Designing a minibinder against a Roadblock/LAMTOR2 domain

An exposed β-strand beside a hydrophobic helix poses a double chemical problem. The strand's backbone needs hydrogen-bond partners in precise register, while the neighboring nonpolar side chains need a complementary surface to shield them from water. Such a site, bordered by acidic residues, was the subject of this design on a Roadblock/LAMTOR2 domain-containing protein from an Aquificaceae bacterium. All structures and binding effects described here were computed, not measured.

Target sequence, possibly one domain of the protein: MKNYIVSTIDGLPIENTFNIQKENEVAALTAALSGLSKGLREDLDLGEIGTIIISGDKGCYGMRYIDNERILGMMASDVTSENELLADIDNLTFAMQNNEISINSLAKV

Starting 88-residue minibinder: MITIRILNDGYEVIIRIRLYRDGEETSEFVVFPSGDHLLVFDLETSNVYAIRDADLWRPLKPGGVVRKRYRSSPDDYVEVEVELRRRS

Predicted starting complex, target first:
Amino acid sequence: MKNYIVSTIDGLPIENTFNIQKENEVAALTAALSGLSKGLREDLDLGEIGTIIISGDKGCYGMRYIDNERILGMMASDVTSENELLADIDNLTFAMQNNEISINSLAKV
Amino acid sequence: MITIRILNDGYEVIIRIRLYRDGEETSEFVVFPSGDHLLVFDLETSNVYAIRDADLWRPLKPGGVVRKRYRSSPDDYVEVEVELRRRS
């Protein structure tokens, strides 16, 4: 399972699998990408932004709003494809939105 | 190259960021979105390129591409390409 973080819309971590140093970096990136999406929505009038993925030579990070209060972020640090990360984000977001599976329940399964 | 994909219900915005040093593309940089700017940090030189996001989005049309270059010299620059693509 890829590393993930759940944070508030303000970028405060709620739960994550990252170590403490990486947690701070990911939370800052999540807040920054949230600001980017807001500017884009306002300037282009494109409706709601679902998912944002940033990719480079060393991996990729993706994020998506779970609801009005929570953001899911996930990172792939190796050769995992961007499309695989997208699917993982969508699947985990769906599970969290429906309250059928908590993050703790997924970790136990 | 660093790519940022922003996905919504009918459209995708793809931002491609390349850094050129002495005329050659390098991967030794990081990108940090900050408010209404994208900041590009050149890890080899410590130069910072501040790119206003509005300069990228406002001329952008559905199916269109916007390309901008931000130079510190003729051979040292950031190229930003933004594409607005319909999602299938």

In the starting model, the binder's first strand paired with the target strand running from G50 to S55. Binder I2, I4 and I6 met nonpolar side chains on one face of this sheet, while binder R5 and L7 reached target E82 and L86 on the other. Binder F32, P33, L38, W57 and L60 covered the target's helical surface from A32 to L44. Every replacement below was made in the binder, and each mutant was compared with the parent, meaning the best design up to that point.

The first mutant, R5->L, L38->M, W57->Y and L60->I, was predicted to destabilize the complex severely. It could not be placed reliably on the target, so only the old contacts were informative. Binder R5 had formed a salt bridge with target E82, and the other three residues had covered target L36, L40, D43 and L44. With both faces altered together, no single replacement could be blamed.

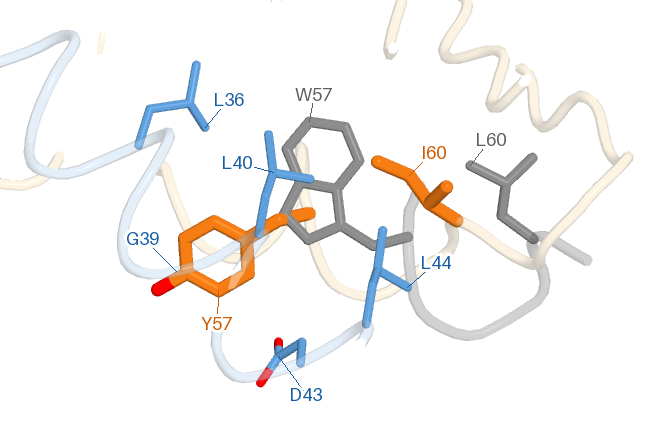
W57->Y and L60->I near target L36, L40, D43 and L44, with old side chains in gray, new ones in orange and target residues in blue. Only one of the repeated predictions is pictured each time, with dashes for its possible hydrogen bonds; the text goes by what most predictions agree on, which may be fewer bonds.

With P33->V and L60->A, predicted binding was greatly reduced, and no dependable complex emerged. Binder P33 had rested against target A32, and binder L60 against target L44. Valine lacks proline's backbone constraint and alanine lacks leucine's reach, either of which might have loosened the fit.

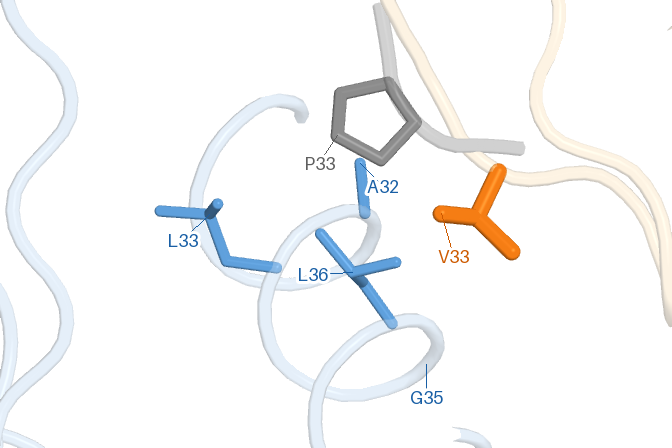
P33->V beside target A32, L33 and L36.

The combination I4->V, I6->V, L7->F and V13->M was expected to hurt badly. Its binding mode was unresolved. In the parent, binder I4 had touched target I54, and binder I6 had nestled among target L36, L40, I49 and I52. Shortening both may have left cavities, although the larger residues at 7 and 13 could also have mattered.

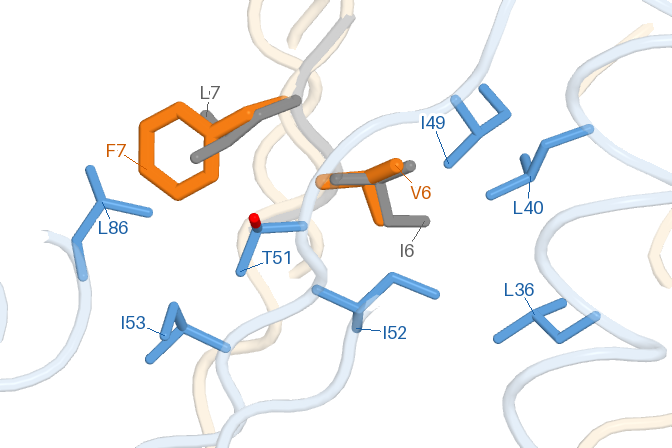
L7->F and I6->V near target L36, L40, I49, T51, I52 and L86.

For T3->I, L7->R, S27->D and F32->V, predicted affinity fell. The backbone hydrogen bonds at binder positions 3 and 7 survived, but R7 gave up leucine's packing against target T51 and L86, and binder V32 no longer held contact with target A32. Binder S27 had hydrogen-bonded to target D57, whereas aspartate put a like charge beside it. Lost packing and repulsion were both plausible costs.

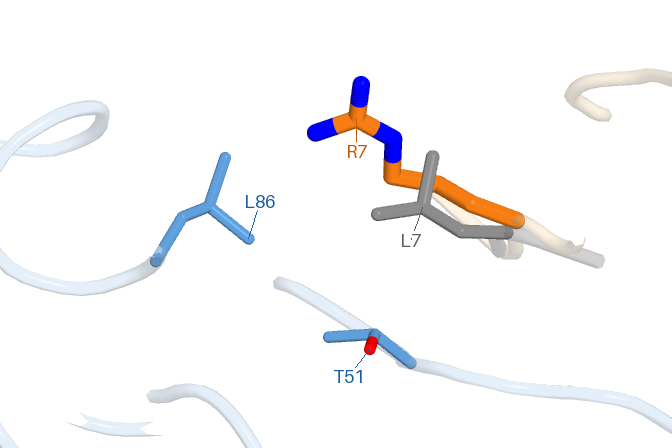
L7->R beside target T51 and L86.

Introducing I6->T, L7->Q, N8->V and D9->P reduced predicted binding drastically, leaving no trustworthy model of the complex. Binder positions 6 and 7 became polar where they had faced largely nonpolar surfaces. Valine could not repeat the side-chain hydrogen bond from binder N8 to the backbone of target L46, and proline removed a backbone NH from the following loop.

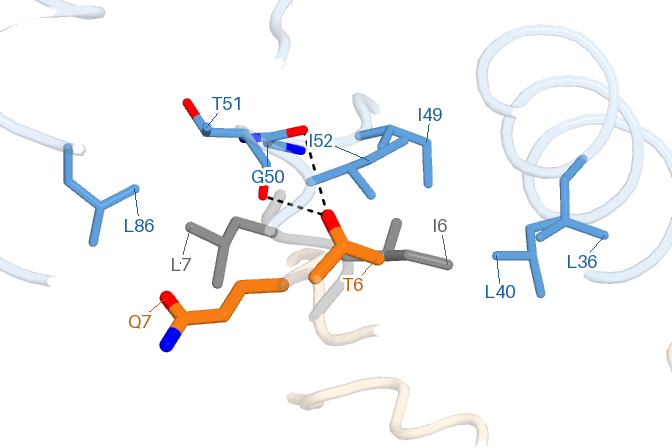
I6->T and L7->Q near target L36, L40, I49, T51, I52 and L86.

The mutant carrying T3->V, N8->A, G10->K and W57->F was predicted to stabilize the complex, and it became the parent. Binder A8 gave up asparagine's hydrogen bond but fitted against target L46 and I49, while binder D9 gained a backbone hydrogen bond with target E48. A small residue at 8 may have let the strand pairing extend. Binder F57 still covered target L36 and L40, though no longer D43 and L44, and binder V13 shifted from target L40 to L46. Binder V3 kept its backbone bond, and K10 had no persistent partner. The credit belonged to the set as a whole.

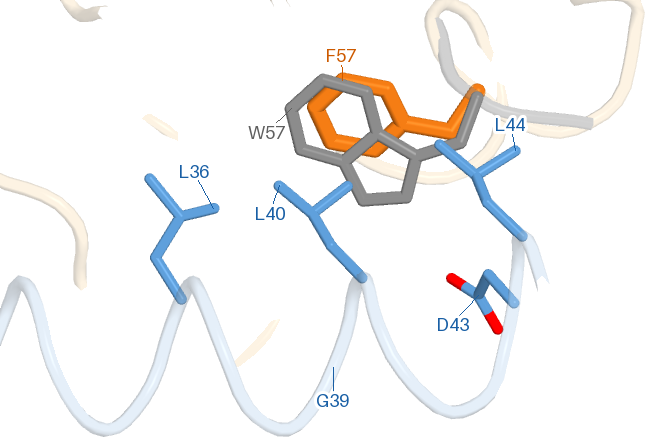
W57->F near target L36, L40, D43 and L44.

After V3->N and R5->V, predicted binding was essentially unchanged, and the parent was retained. Both positions kept their backbone hydrogen bonds, to target S55 and I53 respectively, although the salt bridge to target E82 disappeared. That ion pair was apparently dispensable here, perhaps because water competes well for exposed charges.

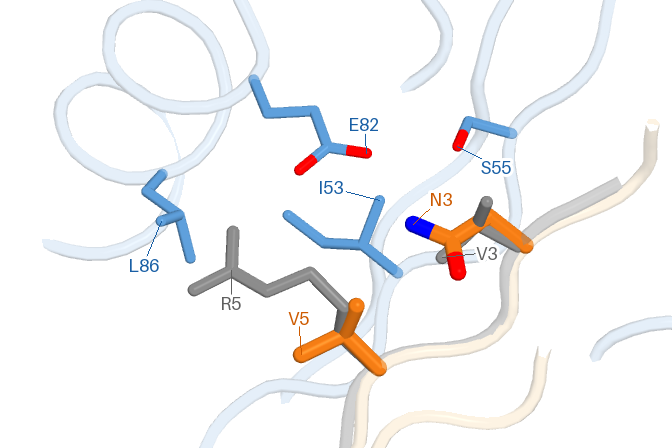
R5->V and V3->N near target I53, S55 and E82.

Pairing A8->V with F57->Y made predicted affinity fall steeply. Binder V8 still touched target L46 and I49 and now reached G47, while binder Y57 left target L36 for D43 and L44, retaining L40. Binder V13 lost target L46, and binder F32 lost target A32. Extra bulk at 8 or the new hydroxyl at 57 may have nudged the binder out of position.

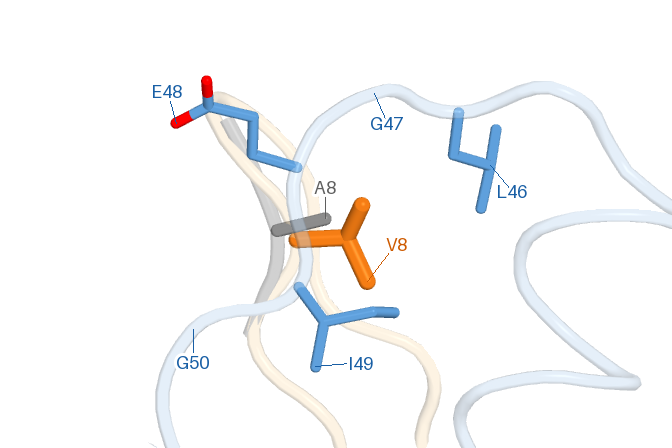
A8->V beside target L46, G47, E48 and I49.

The set R5->N, D9->A, F32->L and L60->F was predicted to be strongly destabilizing, and its position on the target was uncertain. It removed the binder aspartate that lay against target E48 and the aromatic ring covering target A28 and A32, and it enlarged a residue that had only grazed target L44. The salt bridge was also sacrificed, but the valine mutant had tolerated that loss.

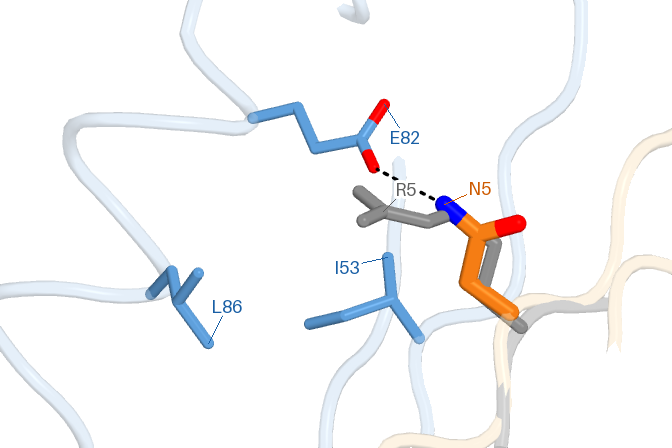
R5->N near target I53, E82 and L86.

A large loss of predicted binding followed M1->H, V3->G, I4->W and Y11->V. No credible arrangement of the partners was found. Glycine generally weakens a β-strand, tryptophan may have been too large for the space binder I4 occupied between target L36 and I54, and valine offered less surface to target L46 than binder Y11 had.

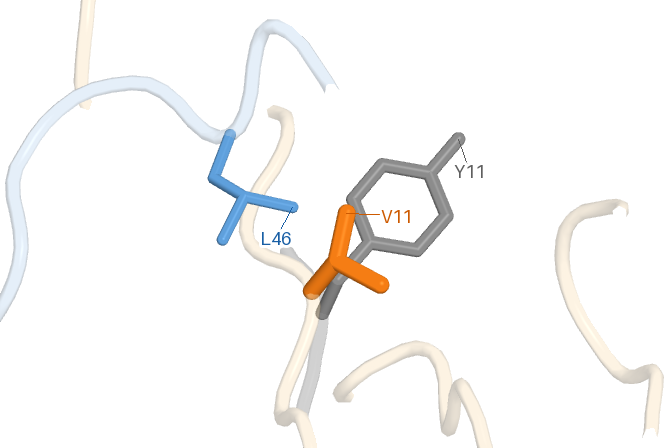
Y11->V beside target L46, with the mutant superimposed on the parent's pose.

Together, I4->D, V13->A, P33->A and L60->R were expected to hurt severely, and the mutant found no well-defined site. Aspartate introduced a charge where binder I4 had met target L36 and I54, a costly setting for a carboxylate. The alanines trimmed side chains that had touched target L46, A32 and L36, and arginine added another charge near target L44.

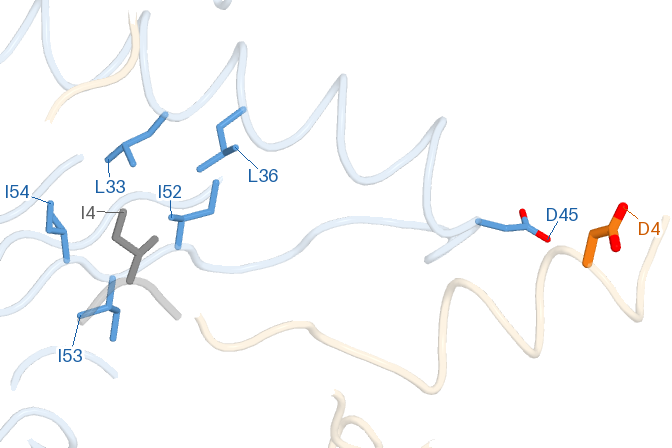
I4->D near target L33, L36, I52 and I54, with the mutant superimposed on the parent's pose.

With I2->F and D9->K, predicted affinity dropped sharply. Binder F2 still lay against target I54, but binder K9 lost the backbone hydrogen bond to target E48 and scarcely brushed it. Binder A8 also lost target I49, and binder V13 lost target L46. Although lysine might seem a natural partner for glutamate, no salt bridge formed, suggesting that local shape mattered more than charge.

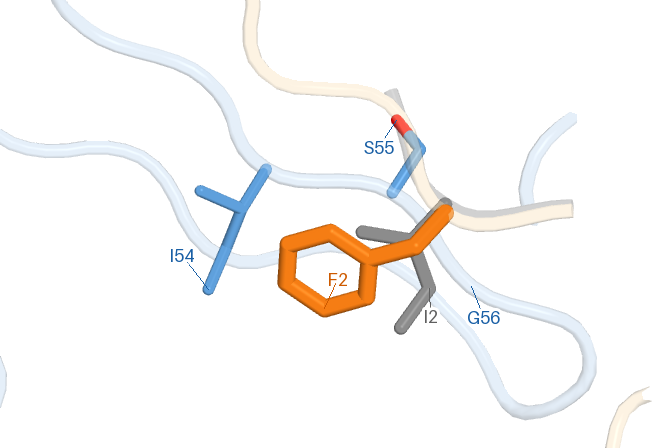
I2->F near target I54, S55 and G56.

The replacements V3->I and P33->I greatly reduced predicted binding. Binder I3 kept the backbone bond to target S55, and binder I33 touched target A32 and L36 as proline had. Neighboring binder F32, however, lost target A32. Proline may have helped position that ring, but so small a change in contacts did not fully explain the result.

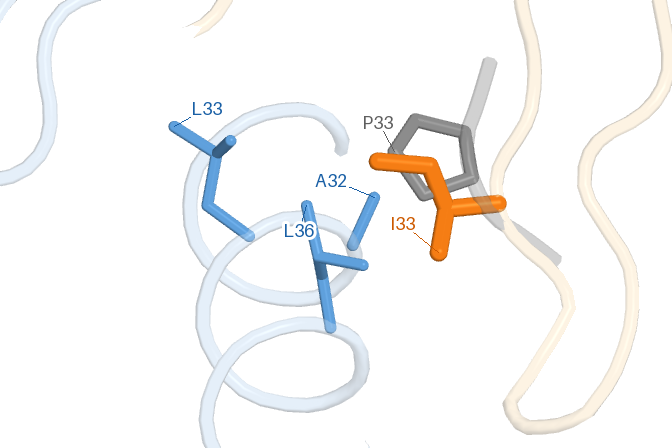
P33->I beside target A32, L33 and L36.

Combining R5->I and D9->H was predicted to destabilize the complex markedly. Backbone bonds to target I53 and E48 persisted, but the salt bridge to target E82 and the packing against E48 were gone. Binder I6 also slipped off target L36, and binder V13 off target L46. Since valine had been tolerated at 5, disturbed packing seemed a likelier cause than the missing ion pair.

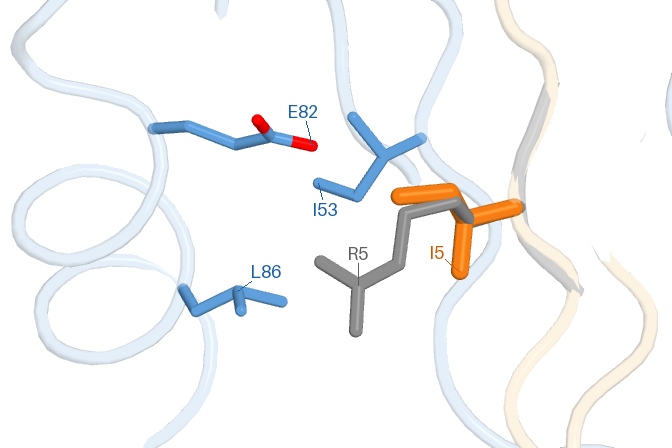
R5->I near target I53, E82 and L86.

With V3->T and L7->Y, predicted affinity rose, and this mutant became the parent. Position 3 returned to its original threonine, still bonded to the backbone of target S55. Binder Y7 preserved leucine's backbone bonds to target G50 and T51 and its packing against T51 and L86. Elsewhere, binder D9 gained target G47 and binder F32 gained target L29, while binder I6 lost target L40. Tyrosine offers a broad ring with a tip that tolerates water, which may suit this face, but its effect was not separated from threonine's.

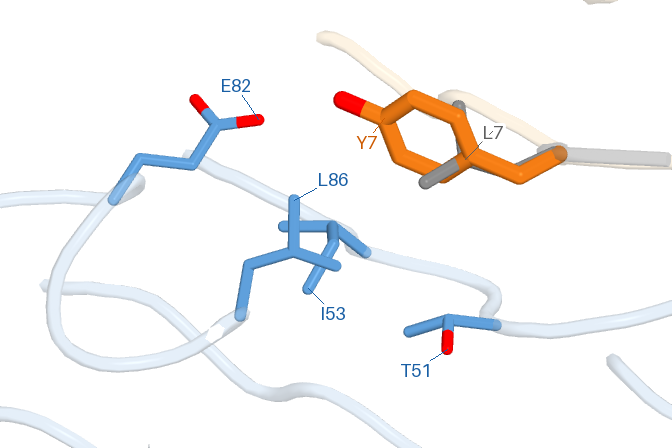
L7->Y near target T51, I53, E82 and L86.

The mutant with R5->E, I6->N, Y7->S and V13->I showed far weaker predicted binding and could not be docked convincingly. Glutamate brought a negative charge to the position facing target E82. Asparagine replaced the binder isoleucine lodged among target S37, I49 and I52, and serine removed the ring covering target L86. These changes probably outweighed the conservative one beside target L46.

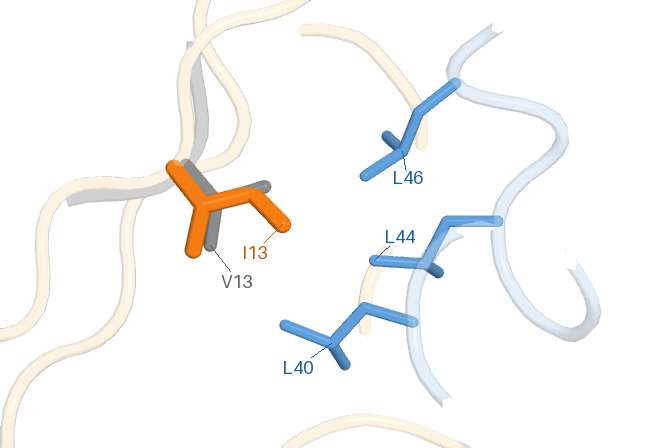
V13->I near target L40, L44 and L46, with the mutant superimposed on the parent's pose.

Making Y7->R, A8->R, Y11->N and P33->I was expected to hurt considerably. The modelled complex was too uncertain to interpret. Arginine at 7 and isoleucine at 33 had each appeared in earlier mutants with reduced predicted binding. In addition, a long, charged residue replaced the binder alanine tucked against target L46 and I49, and binder position 11 lost the ring that had covered target L46.

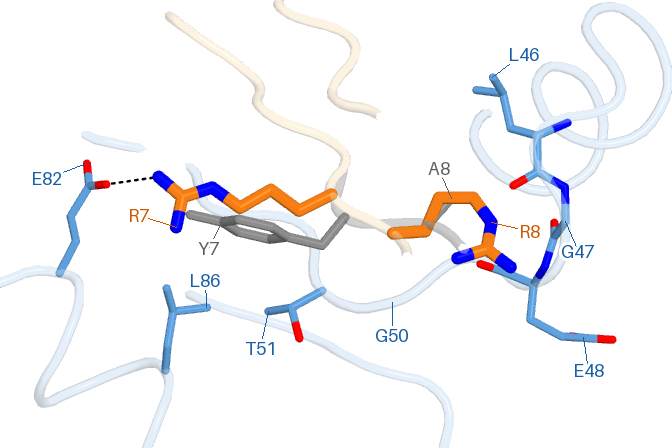
A8->R and Y7->R near target L46, E48, T51, E82 and L86.

For A8->N and K10->E, predicted affinity fell a long way. Binder N8 recovered its original hydrogen bond to the backbone of target L46 but surrendered alanine's packing against L46 and I49. In this parent, binder K10 formed a salt bridge with target D45 and a backbone bond with target L46, and glutamate kept neither. Binder D9 lost target G47, and contacts shifted along the first strand. The regained hydrogen bond apparently could not offset these losses.

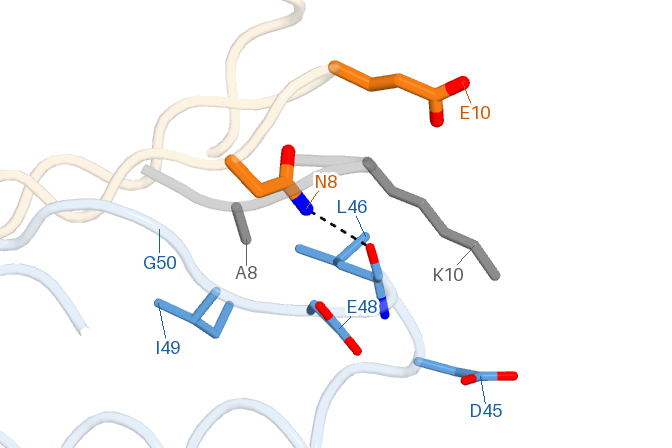
A8->N and K10->E near target D45, L46, E48 and I49.

The pair R5->E and Y11->W reduced predicted binding. Binder W11 still covered target L46, and binder E5 kept the backbone bond to target I53, but its carboxylate now lay close to target E82. Binder I4, I6 and F32 lost target L33, S37 and L29 respectively, although I6 regained target L40. Repulsion may cost more than simply removing the salt bridge, though tryptophan could have contributed.

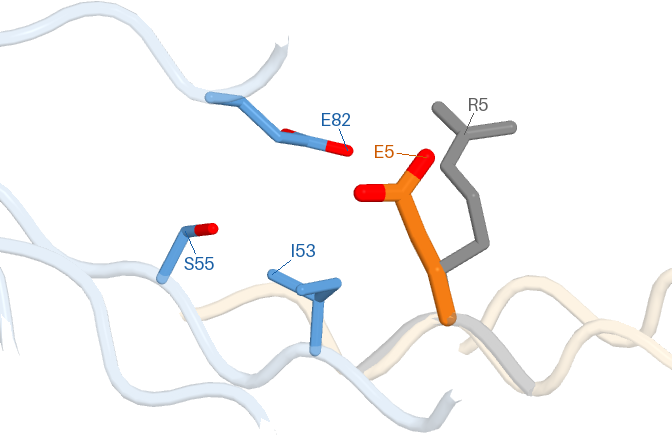
R5->E near target I53, S55 and E82.

The best design overall was the parent established by V3->T and L7->Y. It differed from the start by L7->Y, N8->A, G10->K and W57->F, had a confidently modelled interface, and was predicted to bind far better.

Final sequence: MITIRIYADKYEVIIRIRLYRDGEETSEFVVFPSGDHLLVFDLETSNVYAIRDADLFRPLKPGGVVRKRYRSSPDDYVEVEVELRRRS

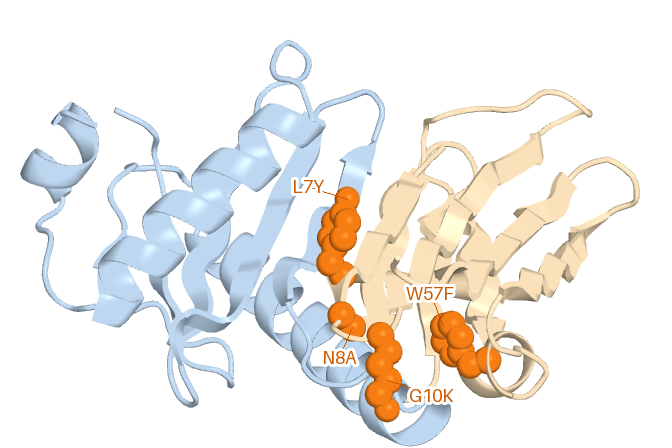
The final complex, with the target in pale blue, the binder in pale orange and the side chains that differ from the start as orange spheres.

The predictions favored a binder that paired with the target's strand edge through positions 3, 5 and 7 and continued backbone bonding through D9 and K10. Branched hydrophobic residues at binder 2, 4 and 6 suited the surface around target I49, I52 and I54, and tyrosine at 7 suited target T51 and L86. Near target L46, the preferred binder arrangement was a small alanine at 8, supported by Y11 and V13, with K10 facing target D45. Binder F32, P33, F57 and L60 supplied nonpolar cover for the helical surface. Arginine at 5 complemented target E82, although neutral valine was tolerated in the one mutant that carried it.

Because replacements were always combined, these preferences remained inferences. The predictions argued against polar or charged residues at binder 4 and 6, extra bulk at 8, replacing D9, F32 or P33, and placing acidic side chains opposite target D45, D57 or E82.